# Designing a minibinder against the Hpt protein from Afipia

Target, Hpt protein (Afipia; possibly one domain of it): MQFSIEQVPWMPSPPLVPMPMPLDLSYLRSMTLGDIRLEREVLEMFKAQTRDLLAQLAPRPENAAELAHTLKGSARAIGAFEVGEAAYALESGLREHSGFAAAFKQLRGSVDEAFAAIDAHLAGGNLSR
Starting binder, 63 residues: SKKLQEEKVEKLKKAIEQFKKHSPDMDPDFKKIFLKLFKKKLGELPDSEEADEARKLFNEILN

A model of the two together, with the target as the first chain:
Amino acid sequence: MQFSIEQVPWMPSPPLVPMPMPLDLSYLRSMTLGDIRLEREVLEMFKAQTRDLLAQLAPRPENAAELAHTLKGSARAIGAFEVGEAAYALESGLREHSGFAAAFKQLRGSVDEAFAAIDAHLAGGNLSR
Amino acid sequence: SKKLQEEKVEKLKKAIEQFKKHSPDMDPDFKKIFLKLFKKKLGELPDSEEADEARKLFNEILN
């Protein structure tokens, strides 16, 4: 966030804060050892897999807990930790036989935020047109 | 230069350690990608005590 670039005193230039971090780029950068092409590859793979998993989850299939578990693992692998938390919550709620609709809605919301962050990161060079 | 090589080894060791912490819950397709990267980067390192430490750490996560 660029709120303090006007050379004002160090008044609270907020974050950003206490915003959740839908994509931890520092984590992802360290895991990929700075390989920008690999970063792009894993982020696109995450988006494609997540779209497919959400489509499969929407009708609440019998294996929904397994699908939520997979999404949790994919999200944690790339640093989308809020998606991972929401997928974990959905997985847990399925075992308690309650709250699927609310947990799935929360998961979709966290995915929307992560996708927006991914798209902004990947399109950064394109926006400099 | 020797300083650049030391930085590469340190980053690689930290990445492998971070992978070890997260890999039990990580999706297998992403695991394969990171392991392939680490194997490639380890193969590019000249021999040194630090590089041997990184190779040992990598072999531990393979087994």

Hpt proteins relay phosphoryl groups in bacterial signaling. Every structure and every outcome described here is computed, not measured.

## The site and the starting interface

The target offers a mostly helical surface. Its nonpolar side chains include M31, L33, L38, V42, M45, A77 and I78, with polar or charged neighbors at Y27, S30, Q49, H69, S74 and R76. The binder meets it with two helices and the loop between them.

In the starting model, binder helix 1 places A15 on the target's L33, Q18 against Y27, S30 and M31, and D25 in a salt bridge with R76. The loop residues M26 and D27 reach A77, G73 and S74. On helix 2, F30, I33 and F34 cover the nonpolar center, while L37, F38 and K41 gather around L33.

## R76, Y27 and the nonpolar center

The first candidate, D25Y/I33F, replaces the acid that pairs with the target's R76 and the isoleucine that packs on L38, V42 and M45. It scores below the starting design, which remains the best design so far. Y25 moves to H69, while F33 keeps all the old contacts of I33 and adds E41. Contact loss at 33 therefore cannot be the cause; the larger ring may simply suit the spot less well.

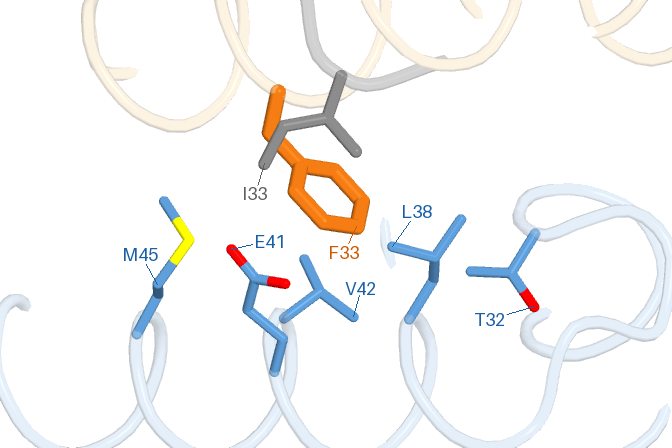
I33F in close-up, with the old side chain gray, the new one orange and the target's T32, L38, E41, V42 and M45 blue. Only one of the repeated predictions is pictured each time, with dashes for its possible hydrogen bonds; the text goes by what most predictions agree on, which may be fewer bonds.

Q18W/D25E changes two helix 1 residues: Q18, which packs on Y27 and M31 and hydrogen-bonds to S30, and D25, the partner of R76. The candidate is predicted to destabilize the complex strongly, and the starting design stays in place. Neither new side chain has a reliable modelled position. Glutamate keeps the negative charge, so the bulk of W18 is the likelier problem, though the pair cannot be separated.

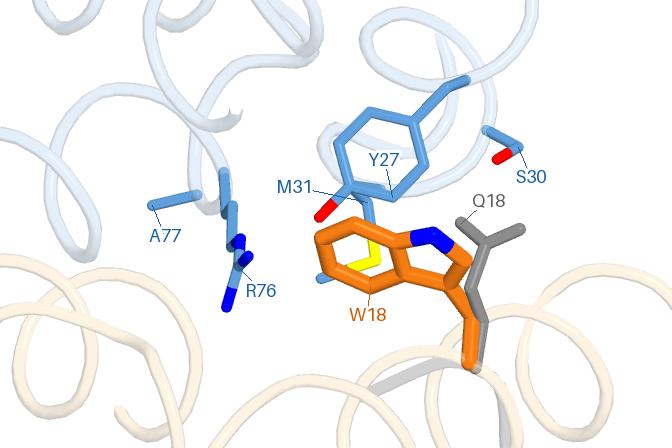
Q18W laid onto the earlier design's pose, with the target's Y27, S30, M31, R76 and A77.

In D27N/F34L, the loop aspartate makes a backbone-to-backbone hydrogen bond with G73 and packs on S74, and F34 packs on M31 and A77. This candidate scores far below the starting design, which is kept. N27 has only a faint contact with Q49. L34 holds M31 and picks up T32 but loses A77. Losing the aromatic ring at 34 may hurt, but the loop also changes, so the blame is shared.

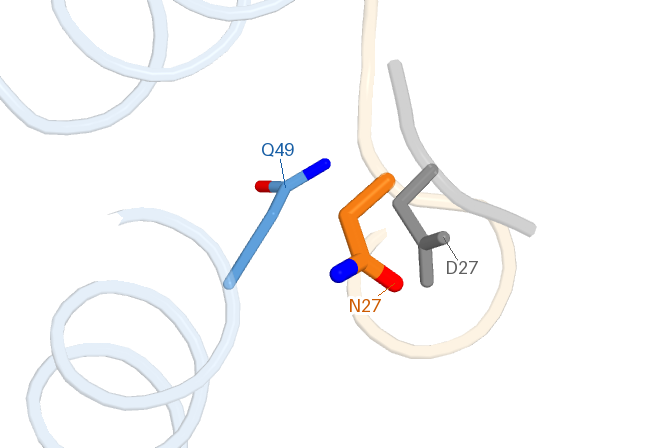
D27N, with the old binder laid onto the new pose, beside the target's Q49.

## The V42 and M45 patch and the M31 backbone

F30L/F38Y alters two helix 2 rings. F30 packs broadly, on V42, M45, F46, S74, A77 and I78; F38 packs on L33. The candidate scores above the starting design and becomes the best design so far, so both substitutions are carried forward. L30 keeps only V42, M45 and S74. Y38 stays on L33 and adds a hydrogen bond to the backbone of M31, while H22 gains one to Y27. The tyrosine's added polar group is a plausible source of the gain, but the smaller side chain at 30 may contribute too.

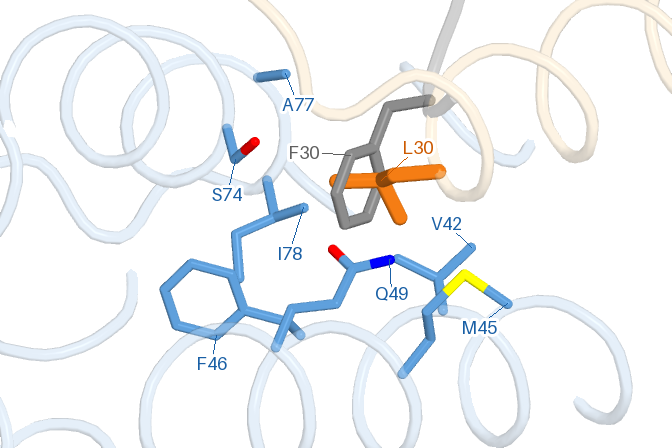
F30L in close-up, with the target's V42, M45, F46, Q49, S74, A77 and I78.

D29N/F34A removes a charge at 29, where the aspartate packs on M45, and trims F34, which now packs on M31 and V42. It is expected to be a much weaker binder, and the best design so far is unchanged. N29 still packs on M45, whereas A34 has no lasting contact with the target. The lost nonpolar surface at 34 is the likely main cost.

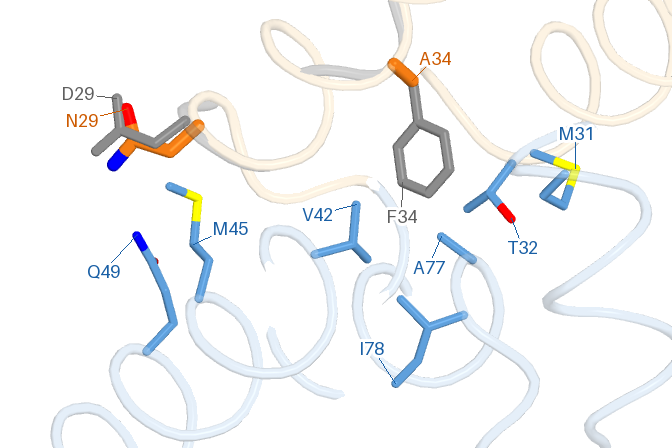
F34A and D29N in close-up, with the target's M31, T32, V42, M45, Q49, A77 and I78.

Q18Y/I33L revisits two central positions: Q18 on Y27, M31 and S30, and I33 on L38, E41, V42 and M45. The result scores below the best design so far and is dropped. Y18 still packs on Y27 and M31 but loses the hydrogen bond to S30; L33 of the binder no longer reaches the target's L38. Leucine is as nonpolar as isoleucine, so side-chain shape may matter at 33, though Q18Y clouds the reading.

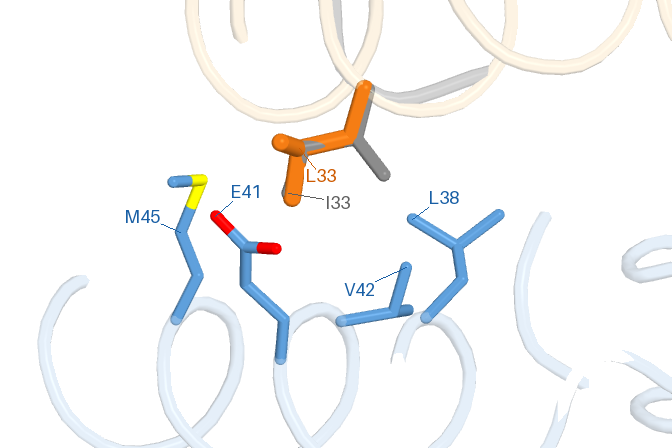
I33L, with the old binder laid onto the new pose, near the target's L38, E41, V42 and M45.

## The L33 end and the M45 patch

L12P/A15T works on helix 1 near the target's L33, which L12 grazes and A15 packs against. The candidate is predicted to destabilize the complex, so the best design so far stands. P12 still only grazes L33. T15 gains a hydrogen bond to the backbone of S30 and packs on M31 as well as L33. Those gains do not rescue it, perhaps because proline tends to disrupt helices.

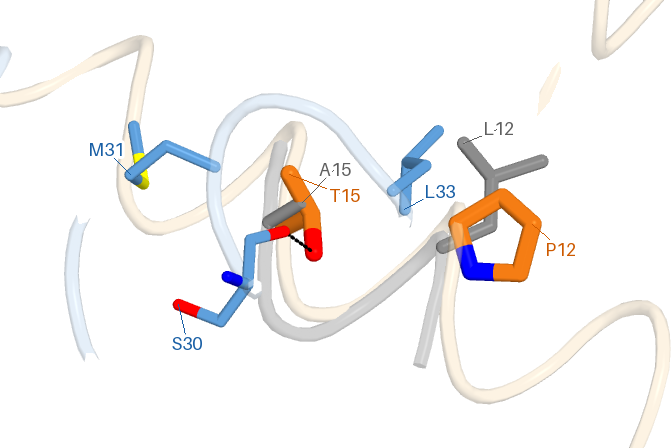
A15T and L12P in close-up, with the target's S30, M31 and L33.

L12Y/L30N pairs a larger side chain at 12, where L12 has slight contact with L33, with a polar one at 30, where L30 packs on V42, M45 and S74. It scores far below the best design so far, which is retained. Y12 does pack on L33, but N30 has only light contact with M45, Q49 and S74. A polar amide is probably a poor match for V42 and M45.

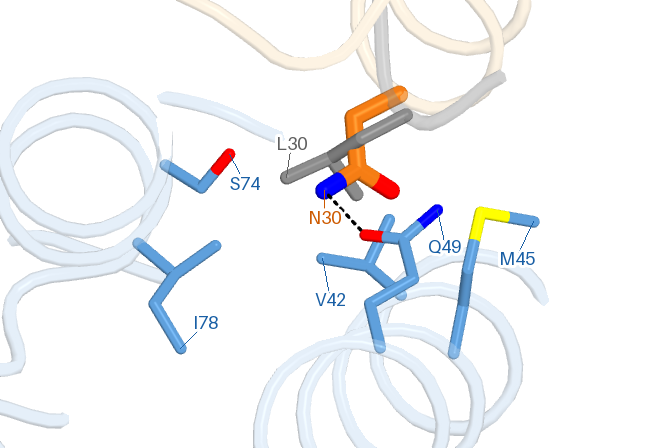
L30N in close-up, with the target's V42, M45, Q49, S74 and I78.

With F19W/L30I, F19 starts on M31 and L30 on V42, M45 and S74. This is predicted to be a far weaker binder, and neither substitution is kept. W19 still packs on M31, while I30 touches M45 and F46 but leaves V42 and S74. Isoleucine is also nonpolar, so shape rather than polarity may be what fails at 30, if that position is responsible.

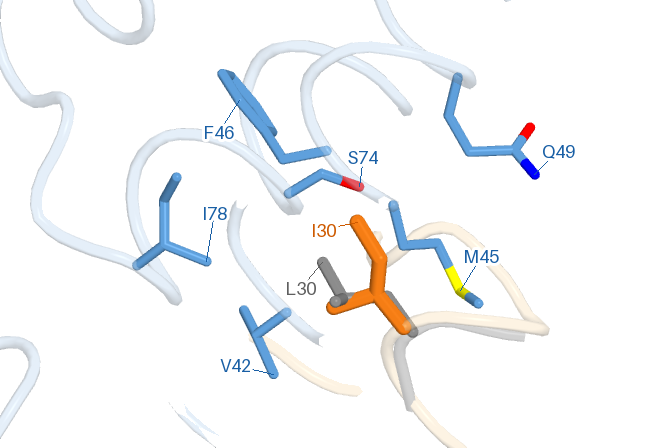
L30I in close-up, with the target's V42, M45, F46, Q49, S74 and I78.

## From H69 across to L33 and R76

D25N/Y38E begins from a D25 that now hydrogen-bonds to and packs on H69, and a Y38 that packs on L33 and hydrogen-bonds to the backbone of M31. The candidate scores below the best design so far, which does not change. N25 keeps both kinds of contact with H69; E38 keeps nothing stable. A charged side chain likely suits the nonpolar L33 poorly, making Y38E the more probable cause.

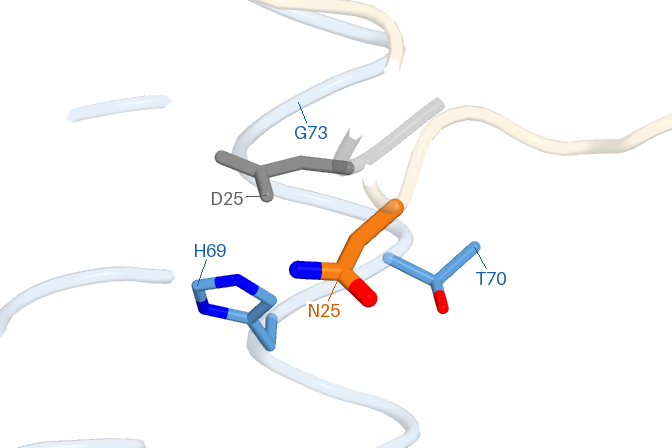
D25N in close-up, with the target's H69, T70 and G73.

L12R/M26F replaces a leucine that grazes L33 and a loop methionine that packs on A77. It is expected to be a weaker binder, and the best design so far is kept. R12 packs on L33, and F26 spreads over M31, R76 and A77. D25 also forms a salt bridge with R76. Against this, H22 loses its contacts with Y27, R76 and A77, which may offset the gains.

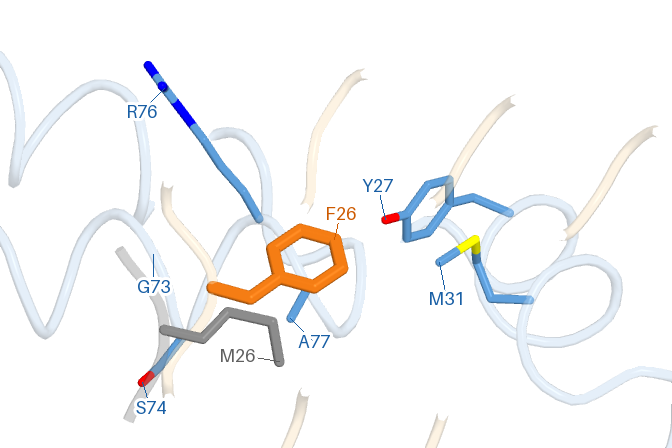
M26F in close-up, with the target's Y27, M31, G73, S74, R76 and A77.

K11Y/L30R changes K11, which lies lightly against L33, and L30, which packs on V42, M45 and S74. The candidate is predicted to destabilize the complex severely and is not carried forward. The model cannot place either new side chain with confidence. Putting a positive charge near V42 and M45 is the likeliest fault, although K11Y is untested alone.

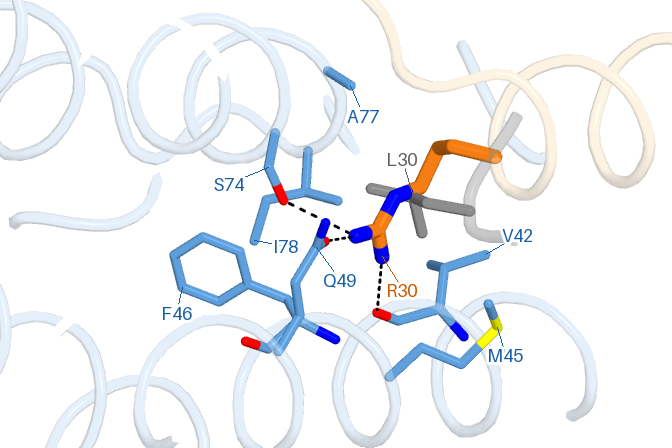
L30R in close-up, with the target's V42, M45, F46, Q49, S74, A77 and I78.

## The loop, H22 and position 34

D27A/I33H begins with D27 hydrogen-bonding to and packing on Q49, with its backbone also bonded to S74. I33 packs on L38, E41, V42 and M45. The candidate scores below the best design so far, so that design holds. A27 keeps the backbone bond to S74 but loses Q49; H33 loses V42. Histidine is more polar than isoleucine and may suit this nonpolar cluster less, but the lost Q49 contact could matter as well.

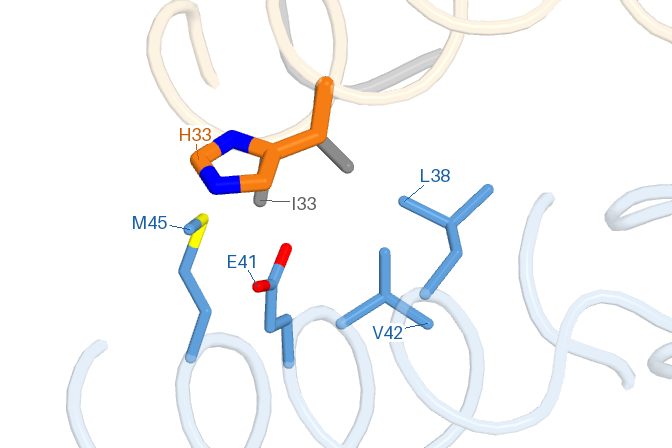
I33H in close-up, with the target's L38, E41, V42 and M45.

L30I/F34L exchanges nonpolar residues for nonpolar residues: L30 on V42, M45 and S74, and F34 on M31 and V42. It is nevertheless expected to be a much weaker binder, leaving the best design so far as it was. I30 has only slight contact with M45, Q49 and I78, and L34 retains M31 alone. The side chains' changed size and shape may explain the weaker packing, with no way to divide the cost.

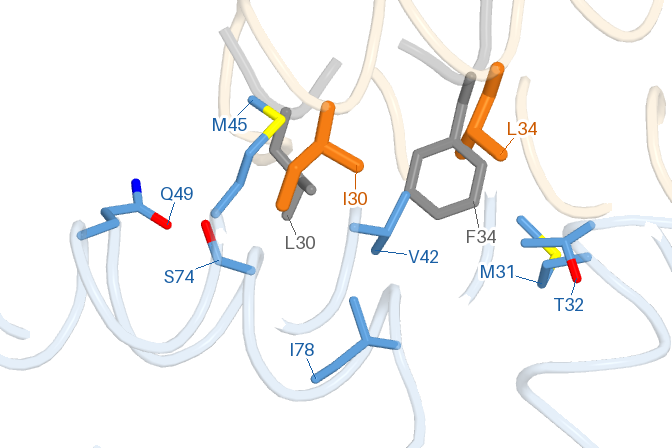
L30I and F34L in close-up, with the target's M31, T32, V42, M45, Q49, S74 and I78.

H22S/F34V shortens H22, which hydrogen-bonds to Y27 and packs on R76 and A77, and swaps the ring of F34 for a small branched side chain. The candidate scores far below the best design so far and is set aside. S22 keeps only A77, and V34 keeps M31 but not V42. Both new residues are smaller, so lost contact surface is a reasonable explanation.

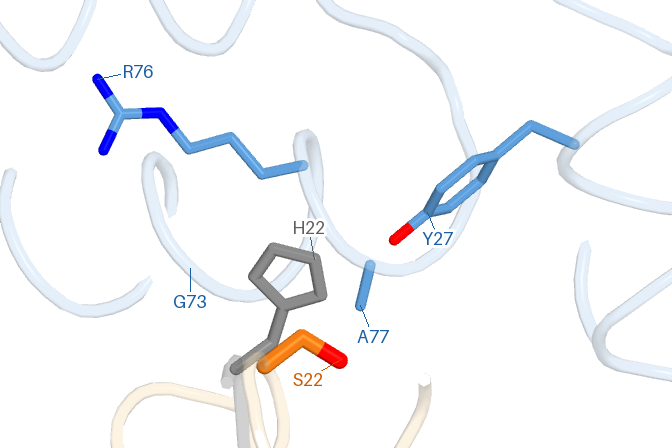
H22S in close-up, with the target's Y27, G73, R76 and A77.

## The face of helix 1, from A15 to D25

Q18E/D25S adds a negative charge at 18 and removes one at 25. Q18 packs on Y27 and M31 and hydrogen-bonds to S30; D25 packs on and hydrogen-bonds to H69. The candidate is predicted to stabilize the complex and becomes the best design so far, carrying both substitutions forward. E18 keeps its packing and hydrogen-bonds to Y27 instead of S30, while S25 only packs on H69. These modest shifts do not clearly explain the gain, or show which substitution provides it.

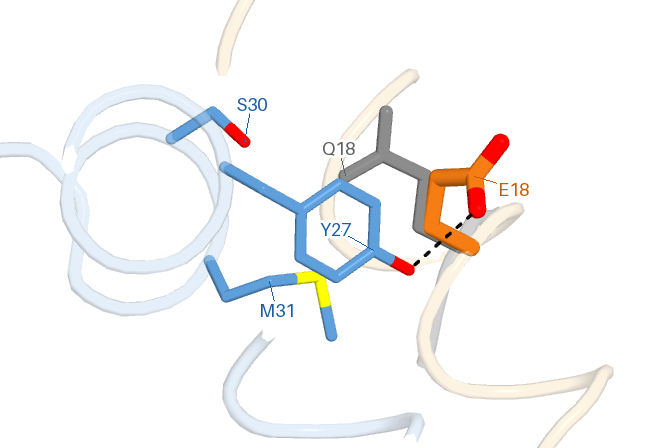
Q18E in close-up, with the target's Y27, S30 and M31.

A15S/L30F gives helix 1 a small polar residue where A15 lies lightly against S30, M31 and L33, and returns phenylalanine to 30 in place of the leucine on V42, M45 and S74. It scores far below the best design so far, which remains E18/S25/L30/Y38. S15 gains a hydrogen bond to the backbone of S30, and F30 adds F46 and I78. The extra contacts do not explain the large drop; the bulkier ring may fit poorly in this context.

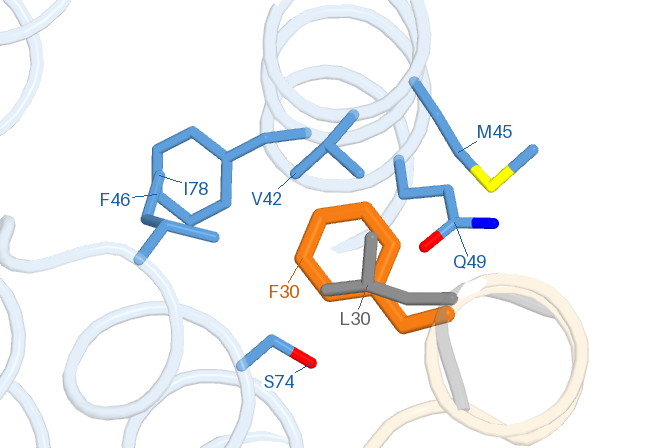
L30F in close-up, with the target's V42, M45, F46, Q49, S74 and I78.

A15W/S25H enlarges two side chains: A15, with its light touch on S30, M31 and L33, and S25, which packs on H69. The prediction is a weaker binder, and neither substitution is retained. W15 packs on P14, Y27, S30 and M31, and H25 both packs on and hydrogen-bonds to H69. Here too the added contacts fail to account for the outcome.

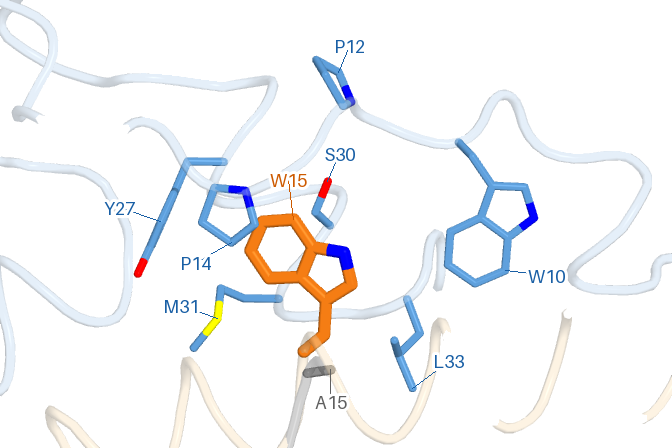
A15W, with the old binder laid onto the new pose, near the target's W10, P12, P14, Y27, S30, M31 and L33.

## What this target wants from a binder

The overall best design carries Q18E/D25S/F30L/F38Y and is predicted to be a stronger binder than the starting design.

Final binder: SKKLQEEKVEKLKKAIEEFKKHSPSMDPDLKKIFLKLYKKKLGELPDSEEADEARKLFNEILN

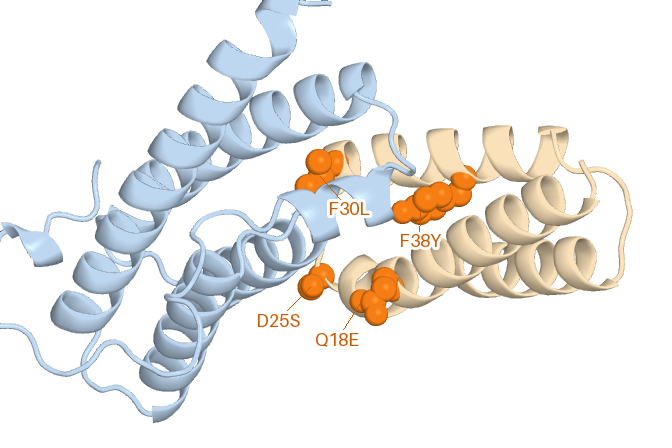
The whole final complex, target pale blue and binder pale orange, with the side chains that differ from the start as orange spheres.

The predictions favor a nonpolar center on helix 2. At 34, phenylalanine against M31 and V42 is the firmest preference: alanine, leucine and valine all come with large losses, though always alongside another substitution. At 30, leucine is favored over V42, M45 and S74; asparagine, arginine, isoleucine and a return to phenylalanine all accompany large drops. At 33, isoleucine outlasts phenylalanine, leucine and histidine, suggesting that both shape and polarity count.

At 38, the predictions favor tyrosine, which can pack on L33 and hydrogen-bond to the M31 backbone; glutamate appears poorly suited. On helix 1, they favor glutamate at 18 near Y27, over tryptophan and tyrosine, and serine at 25 beside H69, but these two arrive together and their shares are unknown. Alanine at 15 is the safest choice tested. H22 and D27 are worth keeping for their polar contacts, with the caution that neither has been varied alone.

What to avoid, on these predictions, is polarity or charge against V42 and M45, loss of the ring at 34, and bulk added merely to collect contacts. Several candidates touch more of the target and still score lower, so fit deserves more weight than reach. Whether any of these designs binds in reality remains unknown.